Client: The target is a Bacillales transcription regulator, an AsnC/Lrp ligand binding domain-containing protein: MYNLQAMDESGTIEGYTVKINRAKAGYKLLAFVLVVIDRTEQIPAFRAFVSDCAEVLECHHLAGEYDYLLKVLVEDTGELEKFLSHTLKSVPGVIRSNTMISLSSLKEKWNR

The starting nanobody, numbered sequentially, is: QVQLQESGGGLVQPGGSLRLSCAASGRTFNIGSMSWFRQAPGKEREFVAVAFKVRGRKFYADSVQGRFTVSRDDAKNTVYLQMNSLKPEDTAVYYCAIRQLLPGDSAEDYWGQGTQVTVSA

Modelled complex:
Amino acid sequence: MYNLQAMDESGTIEGYTVKINRAKAGYKLLAFVLVVIDRTEQIPAFRAFVSDCAEVLECHHLAGEYDYLLKVLVEDTGELEKFLSHTLKSVPGVIRSNTMISLSSLKEKWNR
Amino acid sequence: QVQLQESGGGLVQPGGSLRLSCAASGRTFNIGSMSWFRQAPGKEREFVAVAFKVRGRKFYADSVQGRFTVSRDDAKNTVYLQMNSLKPEDTAVYYCAIRQLLPGDSAEDYWGQGTQVTVSA
């Protein structure tokens, strides 16, 4: 059993949250978007975008062909299309993306 | 063809303000974002601010957050950068850029020639 007070005081605990049923909250579409950024100088613009973008739940810097993986949560396919075609495409330096829609989430665990 | 013309640069004292403008002319349509970048002597060009068309979203580099405000006037295809509380480290050539969305998954980027901003200590 963890000692929550000791872990909080040491900084081992970084925060507190609740797990929300996404469908009941109206966000029925989860997608994963791979992104390629053209030039290193454009990375700060991309990072500023993801930091303030409510649709993006996670952003991971990758090794390999793609530079970033975004976890995107939106209401429906119309909102996903707007995100991809207008919002993400407008980010300076985004030259390619690949989208995978999650059909269901069988396991999500934040901590081991 | 799209051409960008920056204006409003100059010499200013620390703590002062300047307002940069950049007008896009030529064959423009569906300008998805309008941005400012800057390059100080001997340094890499760095992001400053961007204004999106969609929902009027705006994003800033950490170094200018709270001091600079980007805005756009889509009727004039013009982006502005209001720079307040200027510091010597803001001295740079400021470049305007636009990202024009094309059909499909394509976009085109256009850059201006730059305008000098000098903040004297």

Consultant: All structures and outcomes here are model predictions, not experimental measurements.

Client: What's the likely effect of p.Gly32His in the binder's CDR1? The glycine's backbone hydrogen-bonds to target Ser90.

Consultant: Likely a large loss in binding. The mutant has no reliable pose, so contacts cannot explain why.

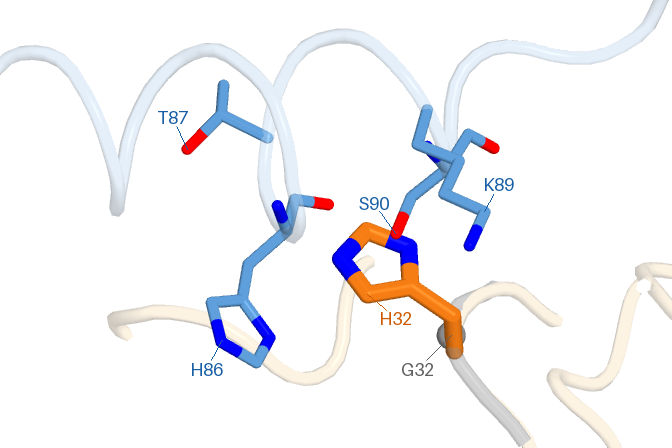
Binder p.Gly32His is overlaid on the earlier pose near target His86, Lys89 and Ser90, with old side chains gray, new ones orange and target residues blue. Each close-up shows one of several predicted models, with close polar atoms joined by dashes; some don't hold up in repeat predictions, and the text doesn't count them.

Client: Suppose p.Gly32His comes with p.Arg99Tyr. In CDR3, Arg99 hydrogen-bonds to the backbone of target Lys89 and Val94 and rests against Ser90. What happens to binding?

Consultant: Predicted binding drops sharply, again with an uncertain pose. His32 does that alone, so this says little about Tyr99.

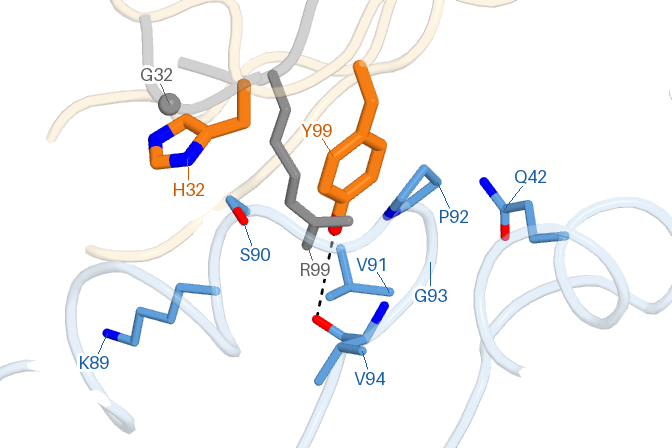
Binder p.Gly32His and p.Arg99Tyr are shown with target Lys89 through Val94.

Client: Give me a call on p.Asp105Arg with p.Ser106Gln: keep, cut or indifferent? In CDR3, Asp105 grazes target Lys89, while Ser106 makes a backbone hydrogen bond to it.

Consultant: Indifferent; predicted binding is flat. Arg105 gains a backbone bond to Lys89, while binder positions 104 and 106 lose theirs. The loop seems to trade one grip for another. The starting design remains the incumbent.

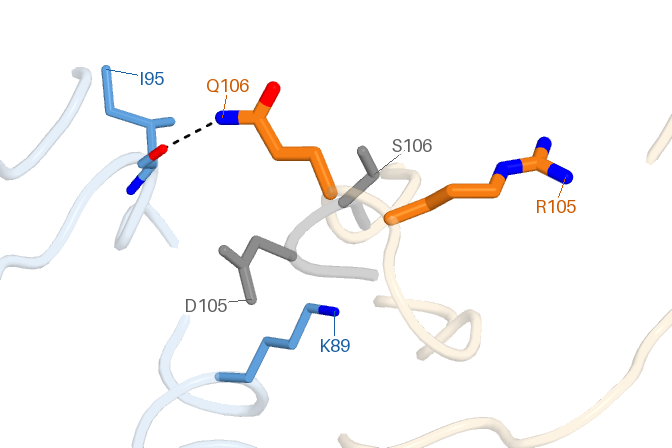
Binder p.Asp105Arg and p.Ser106Gln are shown with target Lys89 and Ile95.

Client: Does p.Leu102His with p.Gly104Met improve binding? Both original CDR3 residues make backbone hydrogen bonds to target Lys89.

Consultant: No, a predicted regression. His102 keeps its bond, but Met104 makes no lasting contact. Glycine may permit a turn that methionine resists, though neither swap is isolated.

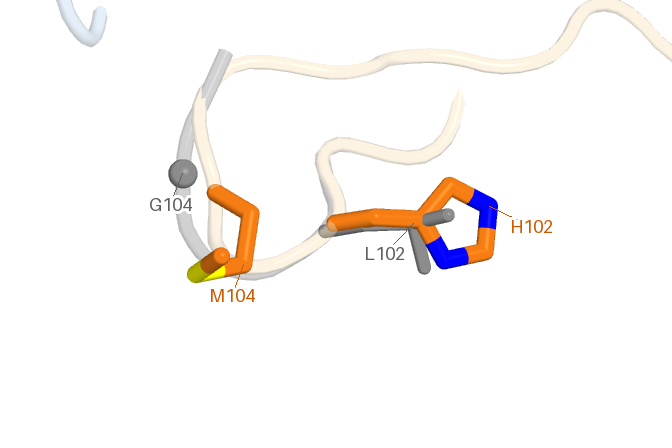
Binder p.Leu102His and p.Gly104Met are shown with no target residue close enough to draw.

Client: What should I expect from p.Arg99Met with p.Leu102Trp? Binder Arg99 bonds to the backbone of target Lys89 and Val94, and Leu102's backbone bonds to Lys89.

Consultant: Likely a heavy loss in binding, with no trustworthy pose. Methionine cannot donate arginine's side-chain hydrogen bonds, but the bulky tryptophan could also be responsible.

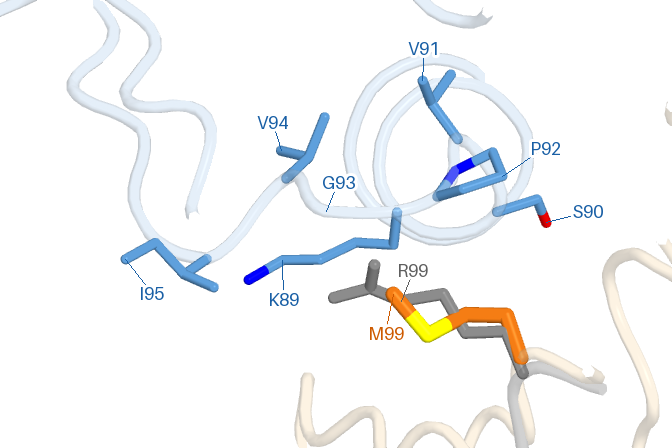
Binder p.Arg99Met is shown with target Lys89 through Ile95.

Client: Say I introduce p.Ser35Glu and p.Phe59Trp. Ser35 in CDR1 brushes target Pro92, and Phe59 in CDR2 lies against target Ala48, Phe49 and Asp52. What happens?

Consultant: Modelled binding decreases steeply, and the complex is uncertain. Glutamate might bury a charge beside the proline, or tryptophan might crowd the helix.

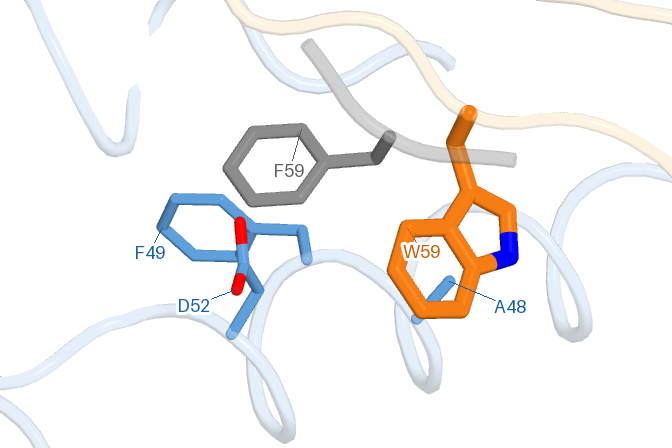
Binder p.Phe59Trp is shown with target Ala48, Phe49 and Asp52.

Client: Keep, cut or indifferent on p.Ser33Arg with p.Ala107Phe? Ser33 in CDR1 touches target Ser90 and hydrogen-bonds to its backbone; Ala107 in CDR3 has no regular contact.

Consultant: Cut; predicted binding is far worse, with no dependable pose. Both swaps add bulk, and arginine may not fit where serine sits so close to the target.

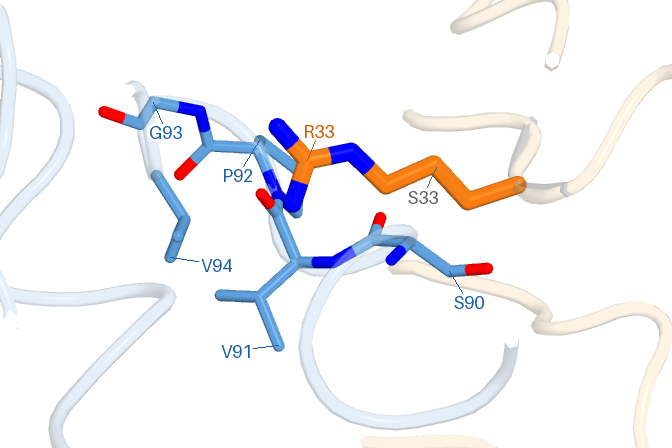
Binder p.Ser33Arg is overlaid on the earlier pose beside target Ser90 through Val94.

Client: Is p.Arg57Tyr an improvement? This CDR2 arginine forms a salt bridge with target Glu55.

Consultant: Yes, a predicted improvement, and it becomes the incumbent. Tyr57 gives up the bridge and leans on target Thr87. Exposed salt bridges often contribute little, so either the packing or shedding the arginine may help.

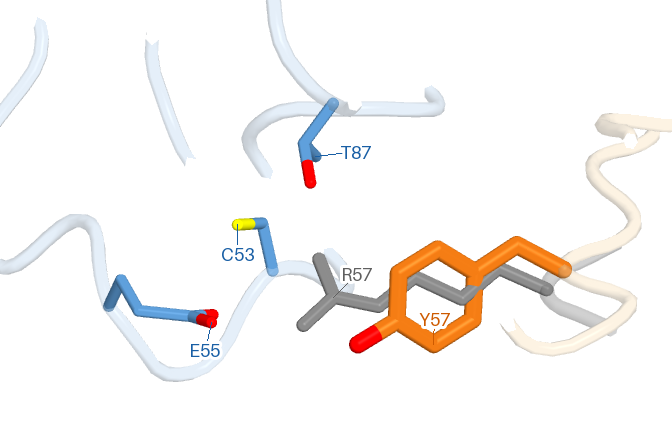
Binder p.Arg57Tyr is shown with target Cys53, Glu55 and Thr87.

Client: What's the likely effect of p.Ser106Pro, where the binder's backbone bonds to target Lys89?

Consultant: Likely no real change, so the incumbent stays. Pro106 loses that contact, while binder Arg99 gains packing against target Pro92 and Gly93. This one bond appears dispensable.

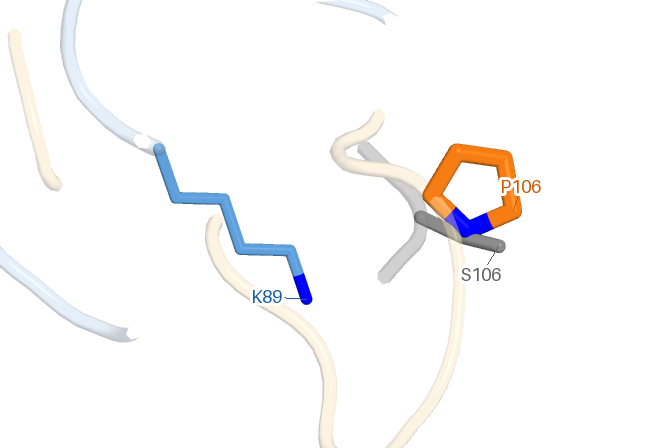
Binder p.Ser106Pro is shown with target Lys89.

Client: What happens to binding with p.Arg99Ser and p.Gly104Glu? Binder Arg99 now bonds to the backbone of target Lys89, Val91 and Val94, and Gly104's backbone bonds to Lys89.

Consultant: It is expected to fall a long way. Ser99 only skims target Ser90 and Pro92, Glu104 loses contact, and binder Leu102 and Ser106 also release Lys89. Serine is probably too short to replace arginine, though Glu104 may unsettle the loop too.

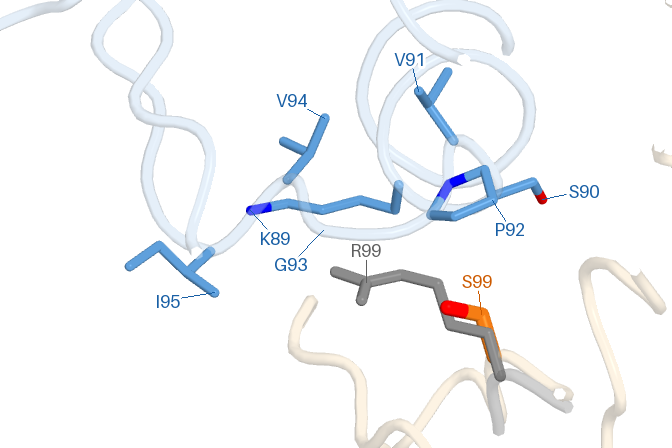
Binder p.Arg99Ser is shown with target Lys89 through Ile95.

Client: Your call on p.Leu101Arg? This CDR3 leucine packs against target Lys89.

Consultant: Cut; predicted binding worsens greatly. Arg101 still touches Lys89, but the backbone bonds from binder Leu102 and Ser106 disappear. A positive charge beside the lysine plausibly pushes the loop away.

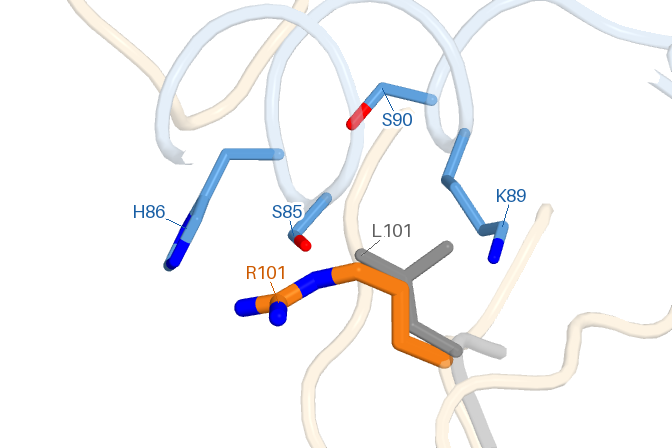
Binder p.Leu101Arg is shown with target Ser85, His86, Lys89 and Ser90.

Client: Does p.Gly32Val with p.Tyr57Ser improve on the incumbent? Binder Gly32 has its backbone bond to target Ser90, and Tyr57 rests on target Thr87.

Consultant: Yes, a computed improvement, and both swaps carry forward. Val32 packs against Ser90, while Ser57 just reaches target Asp52. Binder Ser33 and Phe52 gain contact with target Pro92, and Arg99 with Val91, though some other packing is lost. The binder may sit better on that loop, but neither swap can take sole credit.

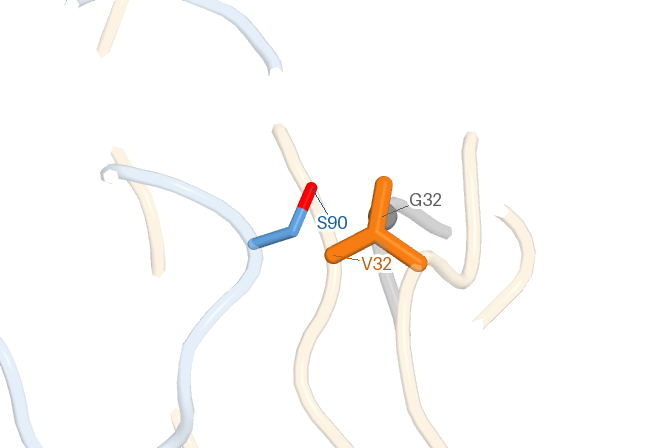
Binder p.Gly32Val is shown with target Ser90.

Client: What's the likely effect of p.Arg99Tyr alone? Binder Arg99 bonds to the backbone of target Lys89, Val91 and Val94 and packs along Ser90, Val91, Pro92 and Val94.

Consultant: Likely a large loss in binding, with no credible pose. Here the swap is isolated. Arginine can donate hydrogen bonds to several backbone carbonyls where the target's helix ends, which tyrosine, methionine and serine presumably cannot match.

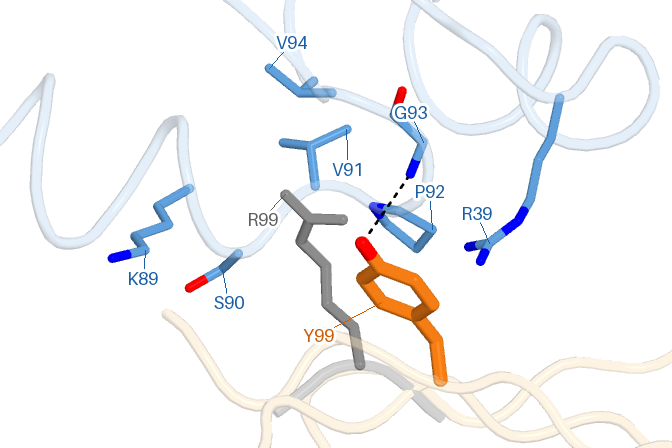
Binder p.Arg99Tyr is shown with target Arg39 and Lys89 through Val94.

Client: Suppose I introduce p.Arg55Lys and p.Asp109Thr. Arg55 in CDR2 lightly touches target Phe49, Asp52, Cys53 and Thr87; Asp109 in CDR3 bonds to the backbone of target Gly93. What happens?

Consultant: Predicted binding decreases sharply, and no pose is convincing. Lysine preserves the charge, so I suspect the shorter Thr109 misses Gly93, but the pair leaves that unresolved.

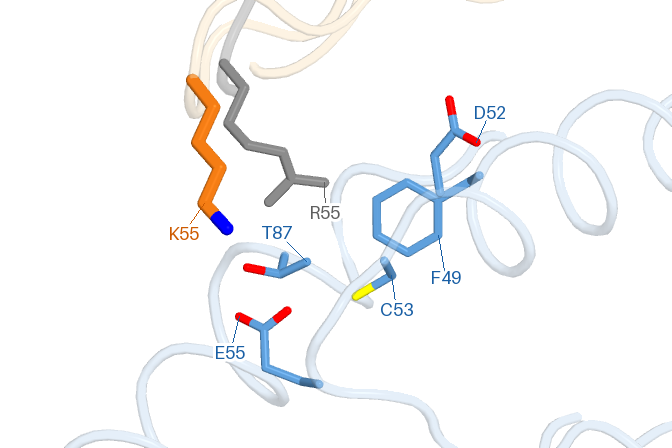
Binder p.Arg55Lys is shown with target Phe49, Asp52, Cys53, Glu55 and Thr87.

Client: Keep, cut or indifferent on p.Ser33Ala with p.Lys53Glu? Binder Ser33 bonds to the backbone of target Ser90 and touches Pro92; Lys53 in CDR2 has no stable contact.

Consultant: Keep; predicted binding improves, giving a new incumbent. Ala33 retains the Pro92 contact without the hydrogen bond, and Glu53 gains a hydrogen bond to target His86. A methyl group suits proline, and a carboxylate suits histidine, so either swap could contribute.

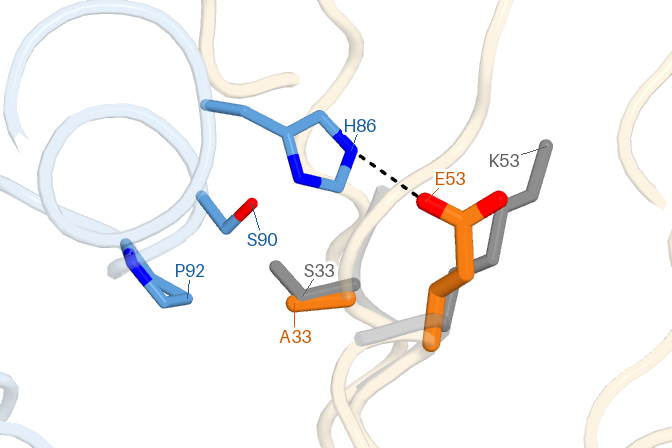
Binder p.Ser33Ala and p.Lys53Glu are shown with target His86, Ser90 and Pro92.

Client: Is p.Ala33Ile with p.Arg55His an improvement? Binder Ala33 sits against target Pro92, and Arg55 now forms a salt bridge with target Asp52.

Consultant: No, a large predicted regression, with the pose in doubt. Isoleucine may overfill the space, and histidine, shorter and mostly neutral, probably cannot keep the bridge.

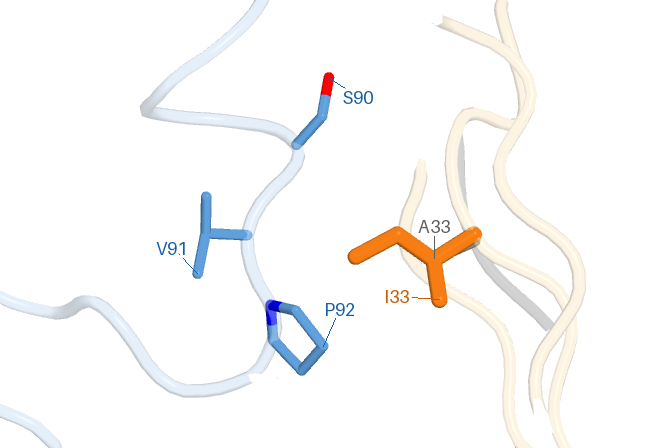
Binder p.Ala33Ile is shown with target Ser90, Val91 and Pro92.

Client: What's the likely effect of p.Val32Trp with p.Leu101Pro? Binder Val32 touches target Ser90, and Leu101 packs against target His86 and Lys89.

Consultant: Likely no real change, so the incumbent holds. Pro101 loses contact, while Trp32 hydrogen-bonds to His86 and covers His86, Lys89 and Ser90, perhaps compensating. Since tryptophan fits here, size alone seems not to explain the His32 result.

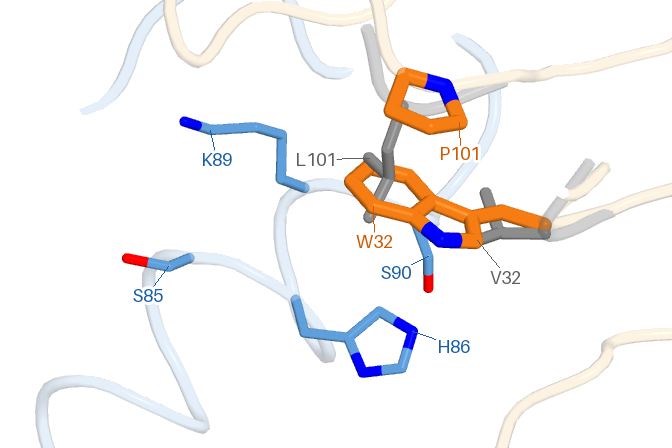
Binder p.Val32Trp and p.Leu101Pro are shown with target Ser85, His86, Lys89 and Ser90.

Client: Which design is best overall?

Consultant: The one carrying p.Gly32Val, p.Ser33Ala, p.Lys53Glu and p.Arg57Ser, predicted to bind far better than the start, with a confidently modelled interface: QVQLQESGGGLVQPGGSLRLSCAASGRTFNIVAMSWFRQAPGKEREFVAVAFEVRGSKFYADSVQGRFTVSRDDAKNTVYLQMNSLKPEDTAVYYCAIRQLLPGDSAEDYWGQGTQVTVSA

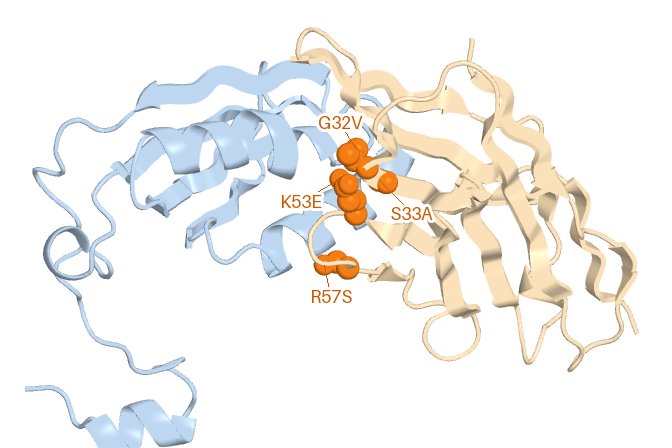
The final complex shows the target in pale blue, the binder in pale orange and side chains that differ from the start as orange spheres.

Client: What does this target want from a binder?

Consultant: The predictions favor a firm hold on target Lys89 through Val94. Binder Arg99 bonds to that backbone, helped by Asp109 at Gly93, while small Ala33 meets Pro92 and Val32 meets Ser90. Binder Leu101 covers target His86 and Lys89, and acidic Glu53 bonds to His86.

Binder phenylalanines 47, 52 and 59 cover the target helix from Pro44 to Asp52, although none is varied alone. Binder Arg55 and Ser57 give target Asp52 polar partners, and framework Arg45 pairs with target Glu41.

The predictions disfavor replacing binder Arg99, histidine at 32 and arginine at 101. On weaker evidence from paired swaps, they also favor keeping position 33 small and leaving Arg55, Gly104 and Asp109 in place.